# Designing a minibinder against a phasin domain

The binder covers a largely hydrophobic surface on a phasin domain-containing protein from Pseudomonadota. Helices rich in phenylalanine make up most of this surface, with a loop near the target's N-terminus at one edge. The binder, 94 residues long, meets it mainly through its helices 1 and 4. All structures and binding effects here, however plausible, are only computed predictions.

Target sequence: MATQGFEIPTEFRDFADKSVDQARNAFGSFLSGAVKTSEQLQSTGVNVQSTVHAAVLKGIDHAQTNANATFDFTQKLVRARDLREAFEIQSEYVKSQFAALQAQAKDYGALAQKAAH

Starting binder: DLYEMYKLNGSIIISLLRAFKFLVDVVGDDDDDVDDLVSIASAMYKHGPSESSFSALEKKFDDDDDDDDPVSALKKFFFVLFILYIFRYKAINQ

This is the structural model for those sequences.
């Protein structure tokens, strides 16, 4: 007989929401630092820097998008009421991340073609 | 098919932890707790969670400095993922 109605305790849900919000802020701080470092390197005046800089900024934007989706996924998992709902949320996340990866690879392909030869 | 979905969940956690370790290494923070979290996740993936898995997680969380440090905030996030992983494993095996 399968157990039904398994739920995450309310105290853990509140802790999880706070922890995800803190992680979102922490990741944003890392990305802000990465942007500042990229801008400082750009000021060194090397021509390779302009093409590399564009790729780095695009990668930072993709990292922001992927991280936010992951944090949202975790908060949805915390609220899932049973195993079926949890696995549906996981399947949607995997599907969306695969689609995002394909779109992100296409963006880099387009950037590489513009920069090629 | 529940077991395959559970294993996919574990793979997601391991991939996220490896990305987190890369980030910590890039910022130059020498925090070996992240390496321990990767080891715990790998063990749970291979053998399933155990009493020792839960004890190892409690030790890492209880020993951490709980201020506004960005690395500590990300470690808390992974504690949430580990707890959710353990709860789903127990539900599958009941």
């Amino acid at each position: 007989m399968a157990t039904q109605g398994f739920e995450i305790p309310t105290e853990f849900r509140d802790f999880a929401d706070k922890s995800v919000d803190q992680a979102r802020n922490a990741f944003g701080s890392f990305l802000s630092g990465a942007v500042k470092t990229s801008e400082q390197l750009q000021s060194t005046g090397v021509n390779v820097q302009s093409t590399v800089h564009a790729a780095v900024l695009k990668g930072i934007d993709h990292a922001q998008t992927n991280a936010n989706a992951t944090f949202d996924f975790t908060q949805k998992l915390v609220r899932a009421r049973d195993l079926r709902e949890a696995f549906e949320i996981q399947s949607e996340y995997v599907k969306s991340q695969f689609a995002a990866l394909q779109a992100q690879a296409k963006d880099y392909g387009a950037l590489a073609q513009k920069a090629a030869h | 098919d529940l077991y395959e979905m559970y294993k996919l969940n574990g793979s997601i956690i391991i991939s996220l932890l490896r990305a987190f370790k890369f980030l910590v290494d890039v910022v130059g923070d020498d925090d070996d707790d992240v390496d321990d979290l990767v080891s715990i996740a790998s063990a749970m993936y291979k053998h399933g969670p155990s009493e020792s898995s839960f004890s190892a997680l409690e030790k890492k969380f209880d020993d951490d400095d709980d201020d506004d440090d960005p690395v500590s905030a990300l470690k808390k996030f992974f504690f949430v993922l580990f707890i959710l992983y353990i709860f789903r494993y127990k539900a599958i095996n009941q």

Each mutant is built on the running best and compared with it. Residues belong to the binder unless identified as the target's.

## Helix 1 and the body of helix 4

Met5 lies against target Phe87 and forms a backbone hydrogen bond to target Gln90, while Gln94, in a loop, has no lasting contact. Do Met5 to Tyr and Gln94 to Leu enhance predicted affinity?

Result: No, it is comparable, and the starting design stays. Tyr5 spreads onto target Leu83 and Ala86 but loses the hydrogen bond, possibly an even trade. Leu94 stays off the target.

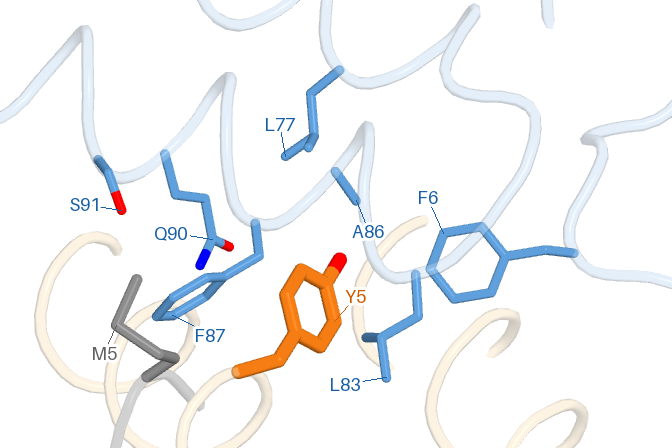
Met5 to Tyr near target Leu83, Ala86, Phe87 and Gln90, with the old side chain gray, the new one orange and target residues blue. Throughout, dashed lines are the polar contacts of just the one model drawn; the discussion ignores those that don't recur across predictions.

Leu23 rests on target Phe27 and Phe30, and Leu81 on target Thr74. Do Leu23 to Trp and Leu81 to Tyr make the modelled association less stable?

Result: Yes, far less, and both are dropped. No reliable bound arrangement emerges, so crowding by either large ring is only a guess.

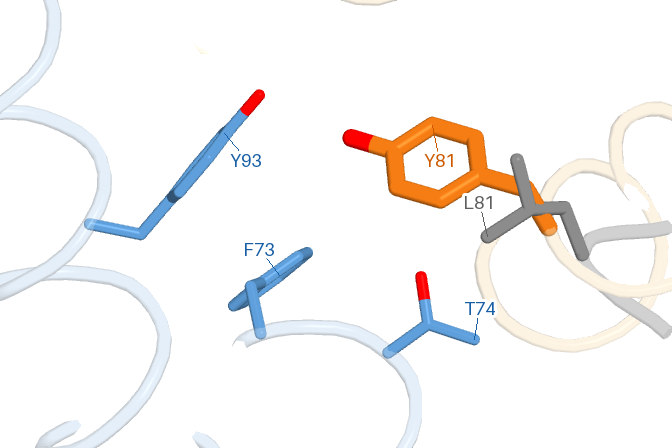
Leu81 to Tyr, with target Phe73, Thr74 and Tyr93.

Leu84 nestles among target Ile8, Phe12, Leu77 and Val78, and Ala91 touches target Leu83. With Leu84 to Arg and Ala91 to Phe, should we expect binding to be kept, gained or lost?

Result: Likely lost, by a wide margin, so neither is kept. The binder cannot be placed with confidence. Burying a charge in that greasy pocket is a plausible cause, though Phe91 may also obstruct.

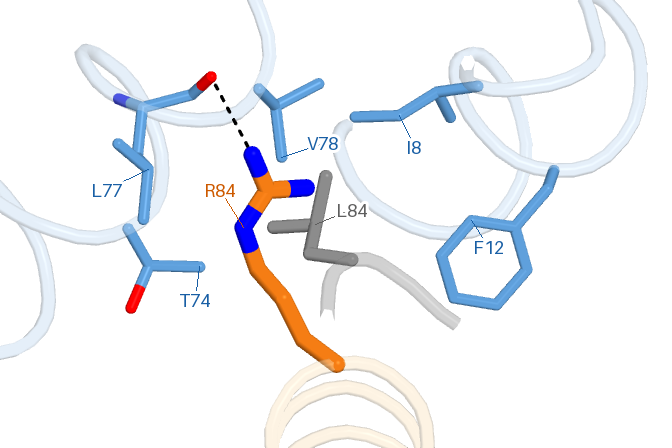
Leu84 to Arg among target Ile8, Phe12, Leu77 and Val78.

## Around both ends of helix 4

Return to Met5, beside target Phe87 and Gln90, and add Phe82, which makes no regular contact. Is the mutant with Met5 to Arg and Phe82 to Leu a stronger or weaker predicted binder?

Result: Stronger, and it becomes the running best. Arg5 repeats methionine's contacts and Leu82 makes none, so the contacts do not explain the gain.

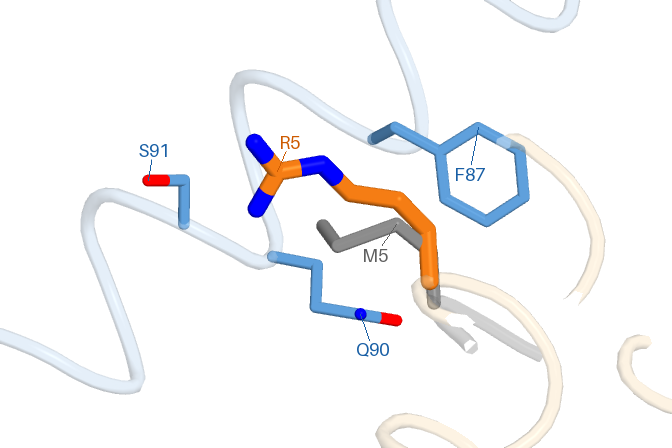
Met5 to Arg, with target Phe87, Gln90 and Ser91.

Ala73 touches target Gln22, and Phe79 touches target Phe15. Do Ala73 to Leu and Phe79 to Leu enhance computed affinity?

Result: No, it is comparable, and neither is adopted. Leu73 also reaches target Ala26, but Leu79 lets go of target Phe15; the effects may cancel.

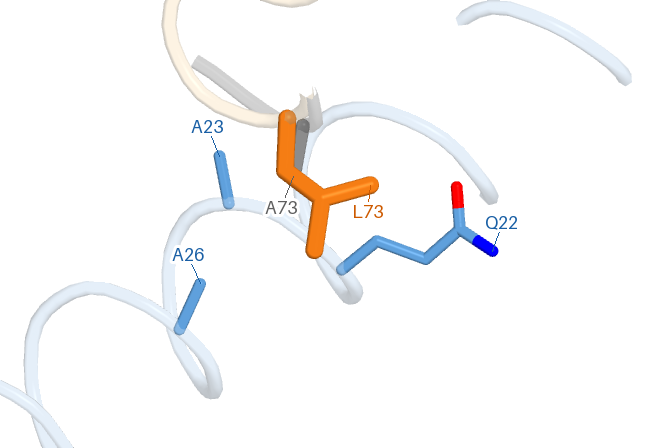
Ala73 to Leu, with target Gln22, Ala23 and Ala26.

Arg88 leans on target Leu77 and Leu83. Does Arg88 to Met make the predicted association less stable?

Result: No, it becomes more stable, and Met88 is carried forward. It keeps both leucine contacts and adds target Phe6 and Phe87. A flexible, uncharged side chain probably suits this oily cluster better than a charged one.

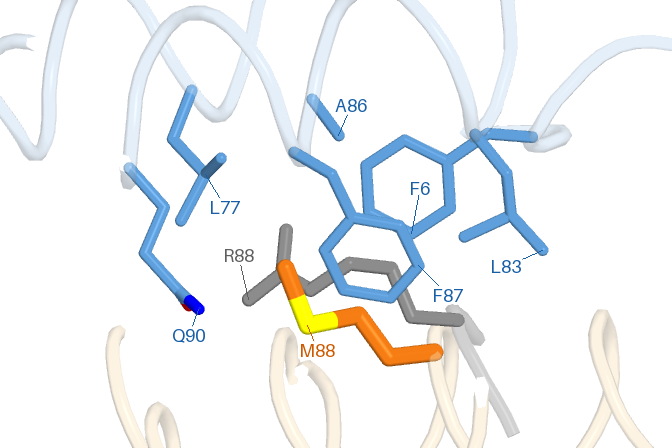
Arg88 to Met among target Phe6, Leu77, Leu83 and Phe87.

## The target's Gln90 region and the hydrophobic centre

Leu8 and Ile12 both meet target Gln90, and Ile12 also meets target Tyr93. With Leu8 to Gln and Ile12 to Thr, is binding expected to hold, rise or fall?

Result: Likely to fall sharply, so both are discarded. Gln8 disengages, Thr12 only grazes target Gln90, and Arg5 loses its hydrogen bond. Helix 1 seems to need some nonpolar bulk here.

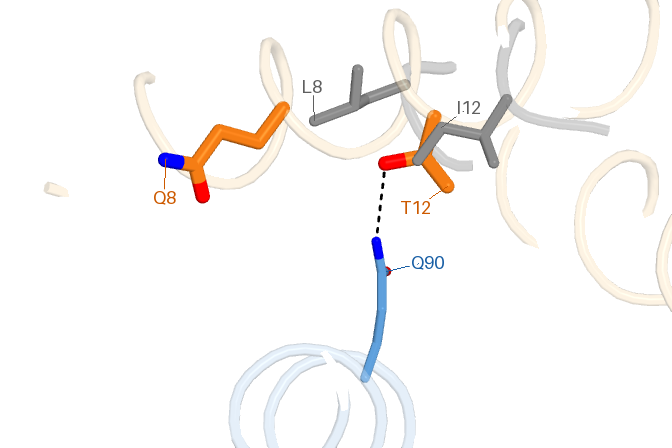
Ile12 to Thr and Leu8 to Gln near target Gln90, with the old binder laid onto the new pose.

Leu84 fills its pocket by target Ile8, Phe12, Leu77 and Val78, while Ala91 now touches target Phe6 and Leu83. Do Leu84 to Ala and Ala91 to Gly give a stronger or weaker predicted binder?

Result: Much weaker, and the running best stands. Both new residues merely brush the target. Alanine probably leaves a cavity, and glycine may loosen the helix.

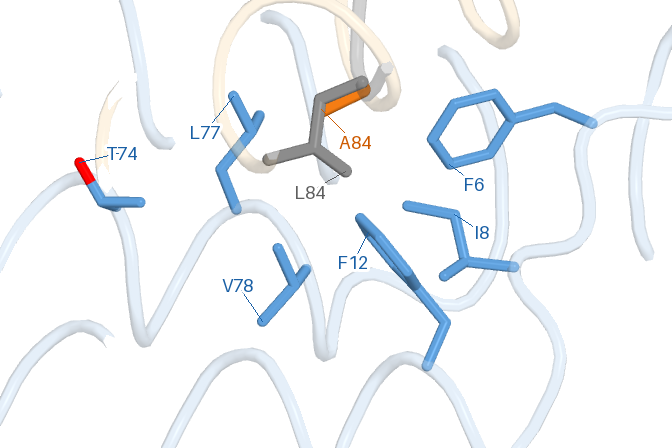
Leu84 to Ala, with target Phe6, Ile8, Phe12, Leu77 and Val78.

Leu8 sits on target Gln90, and Leu74 among target Ala23, Phe30 and Phe71. Do Leu8 to Asn and Leu74 to Ala enhance modelled affinity?

Result: No, it is greatly diminished, and neither is kept. Both positions lose their hold, and contacts shift elsewhere. Removing hydrophobic packing at separate sites may unseat the binder.

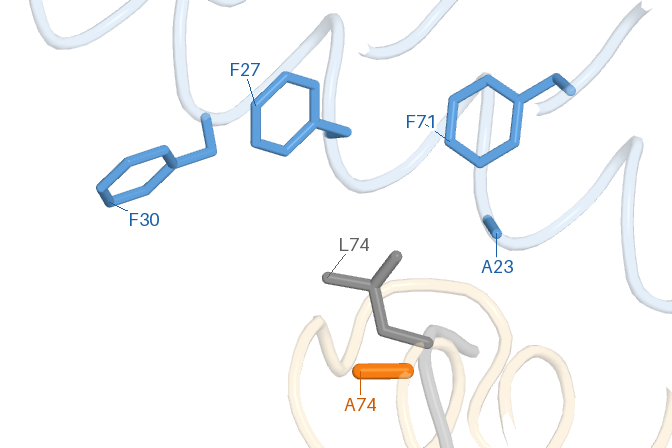
Leu74 to Ala, with target Ala23, Phe27, Phe30 and Phe71.

Leu2 touches target Phe87, and Asn9 hydrogen-bonds to target Gln90. Do Leu2 to Asp and Asn9 to Phe make the computed association less stable?

Result: No, it becomes more stable, and both join the running best. Asp2 still meets target Phe87, while Phe9 trades the hydrogen bond for packing on target Phe73 and Leu77. Covering that nonpolar patch is a plausible benefit, though neither mutation is tested alone.

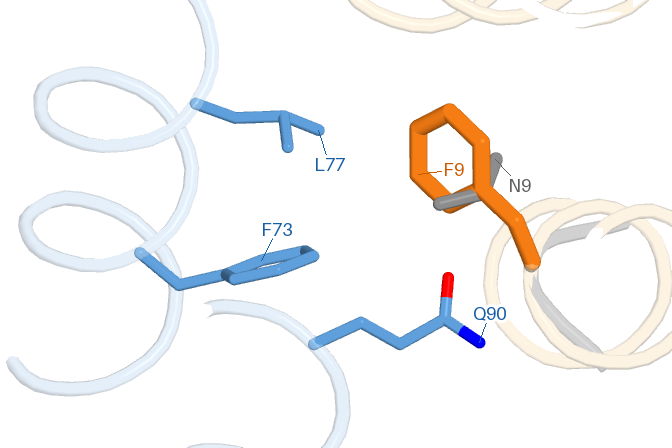
Asn9 to Phe, with target Phe73, Leu77 and Gln90.

## The target's N-terminal loop and adjoining helix

The binder's Phe87 lies across target Phe6, Ile8, Pro9 and Phe12. Should we expect Phe87 to Tyr to keep, gain or lose binding?

Result: Likely to keep it, and phenylalanine stays. Tyrosine holds the loop residues but leaves target Phe12, suggesting that either ring will serve.

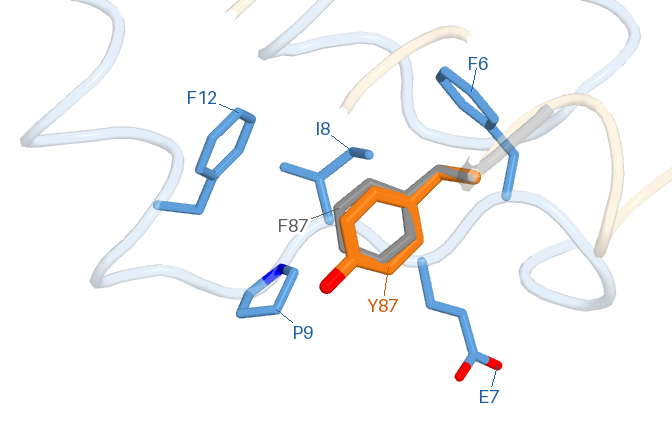
Binder Phe87 to Tyr, with target Phe6, Ile8, Pro9 and Phe12.

Phe61, on helix 3, rests against target Phe15. Does Phe61 to Tyr give a stronger or weaker predicted binder?

Result: Neither; it is about on par and is not adopted. The contact persists, and the hydroxyl apparently adds little.

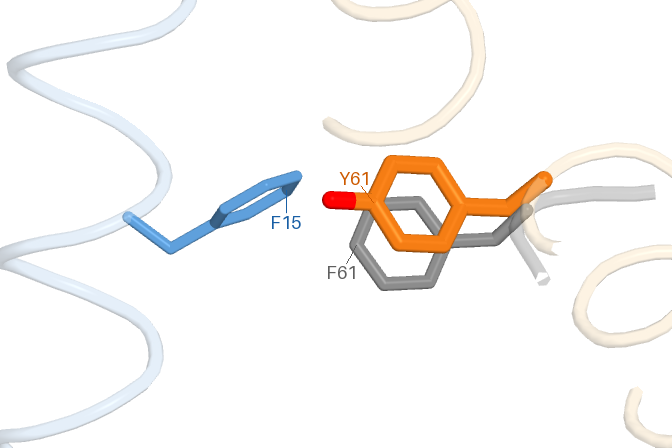
Phe61 to Tyr beside target Phe15.

Val80 fits against target Phe12, Phe15 and Ala16, with Leu81 on target Thr74. Do Val80 to Tyr and Leu81 to Asn enhance predicted affinity?

Result: No, it is greatly diminished, and both are dropped. Tyr80 extends to target Ser19, but Asn81 scarcely reaches target Thr74, and Leu84 loses target Ile8 and Phe12. The ring may wedge the helices apart, or asparagine may pack poorly.

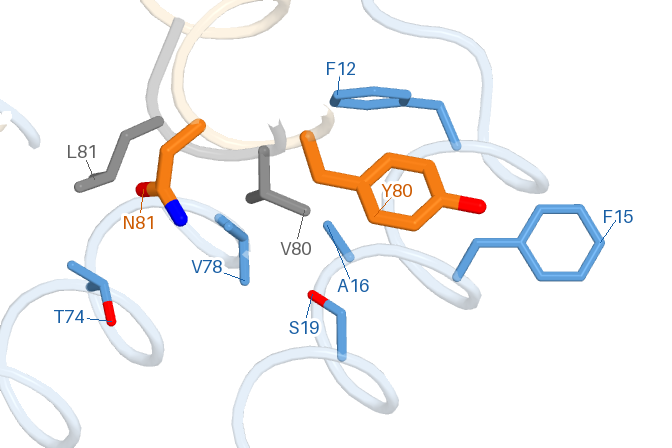
Val80 to Tyr and Leu81 to Asn, with target Phe12, Phe15, Ala16, Ser19 and Thr74.

## Along helix 1 and the aromatic patches

Asp2 touches target Phe87, and Ile12 touches target Tyr93. Do Asp2 to Tyr and Ile12 to Gln make the modelled association less stable?

Result: Yes, it becomes less stable, and neither is kept. Tyr2 adds target Leu83 and Gln12 still meets target Tyr93, but Leu8 leaves target Gln90. As with threonine earlier, a polar residue at 12 may be the liability.

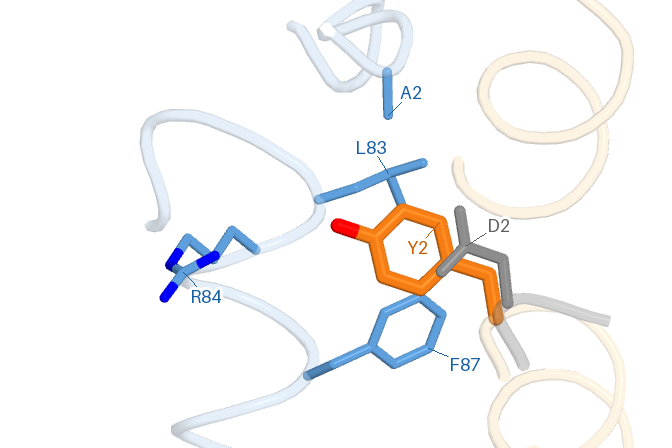
Asp2 to Tyr, with target Leu83, Arg84 and Phe87.

Take Asp2 on target Phe87 again, now with Leu8 on target Gln90. With Asp2 to Glu and Leu8 to Glu, is binding expected to hold, rise or fall?

Result: Likely to hold, leaving the running best unchanged. Glu2 adds target Leu83, while Glu8 hydrogen-bonds to target Gln90 and touches target Val94. Position 8 can thus be polar, so the earlier losses with Gln8 and Asn8 may owe much to their accompanying mutations.

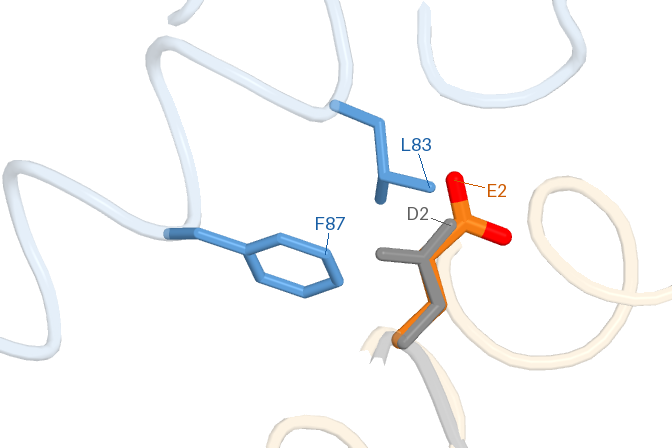
Asp2 to Glu, with target Leu83 and Phe87.

Phe61 meets target Phe15, and the binder's Phe87 meets target Phe6, Ile8, Pro9 and Phe12. Do Phe61 to Leu and Phe87 to Tyr give a stronger or weaker predicted binder?

Result: Neither; it is about on par, and both phenylalanines stay. Tyr87 behaves as before and Leu61 only skims target Phe15, suggesting that helix 3 contributes little there.

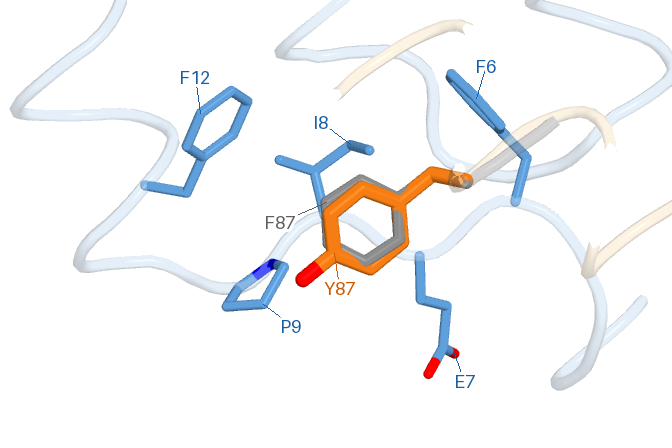
Binder Phe87 to Tyr, again with target Phe6, Ile8, Pro9 and Phe12.

Leu23 now touches only target Phe30, and Lys60, on helix 3, has no persistent contact. Do Leu23 to Phe and Lys60 to Ile enhance computed affinity?

Result: Yes, it is enhanced, and both are carried forward. Phe23 spans target Phe27 and Phe30, while Ile60 stays off the target. Aromatic packing is a likely reason, though an indirect effect of Ile60 is possible. The earlier loss with Trp23 may reflect its greater size or the accompanying Tyr81.

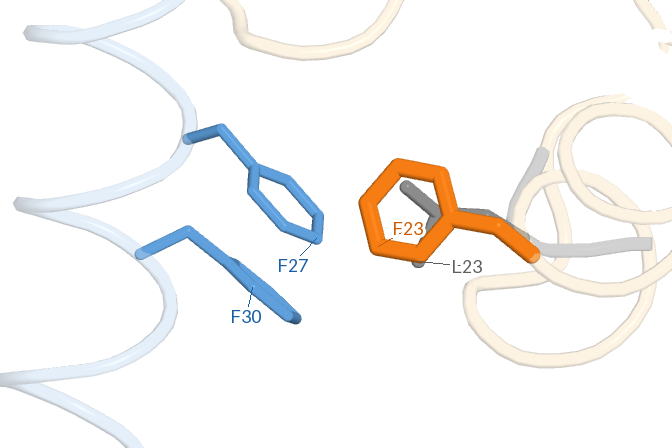
Leu23 to Phe, with target Phe27 and Phe30.

Arg5 meets target Phe87 and Gln90, and Leu84 meets target Ile8, Phe12 and Val78. Do Arg5 to Tyr and Leu84 to Phe make the predicted association less stable?

Result: No, stability is about the same, and neither is adopted. Tyr5 preserves the packing and backbone hydrogen bond. Phe84 gains target Phe6 and Leu77 but gives up target Phe12, so the pocket appears to accept another large hydrophobe.

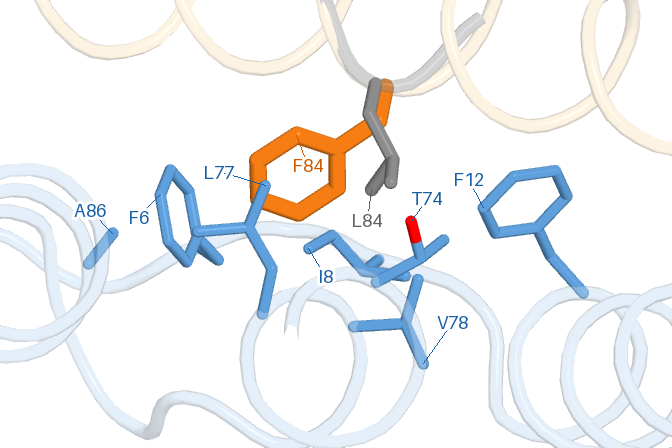
Leu84 to Phe, with target Phe6, Ile8, Phe12, Leu77 and Val78.

## What the target wants

The best design overall carries Leu2 to Asp, Met5 to Arg, Asn9 to Phe, Leu23 to Phe, Lys60 to Ile, Phe82 to Leu and Arg88 to Met. Its interface is confidently modelled, and its predicted binding is far better than the starting design's.

Final binder: DDYERYKLFGSIIISLLRAFKFFVDVVGDDDDDVDDLVSIASAMYKHGPSESSFSALEKIFDDDDDDDDPVSALKKFFFVLLILYIFMYKAINQ

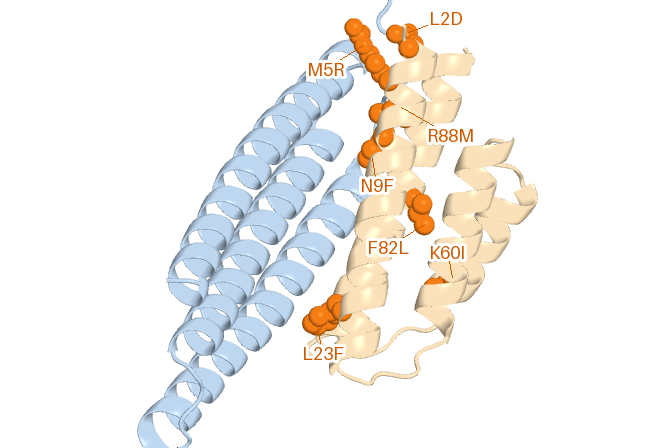
The final complex, with the target pale blue, the binder pale orange and side chains that differ from the start as orange spheres.

The predictions favor a continuous hydrophobic face on helix 4: Leu74 against target Phe27 and Phe71, Phe77 and Leu81 on target Thr74, and compact Val80 by target Phe12 and Phe15. Farther along, they favor leucine or phenylalanine at 84, an aromatic ring at 87, and methionine over arginine at 88. On helix 1, they favor phenylalanine at 9 against target Phe73 and Leu77, isoleucine at 12 by target Tyr93, and phenylalanine at 23 against target Phe27 and Phe30. Positions 2, 5 and 61 appear more forgiving.

They disfavor shrinking 74 or 84, placing a charge at 84, making 12 or 81 polar, and putting tyrosine at 80 or 81 or tryptophan at 23. Each warning comes from paired mutations, so the blame on any single residue remains an inference.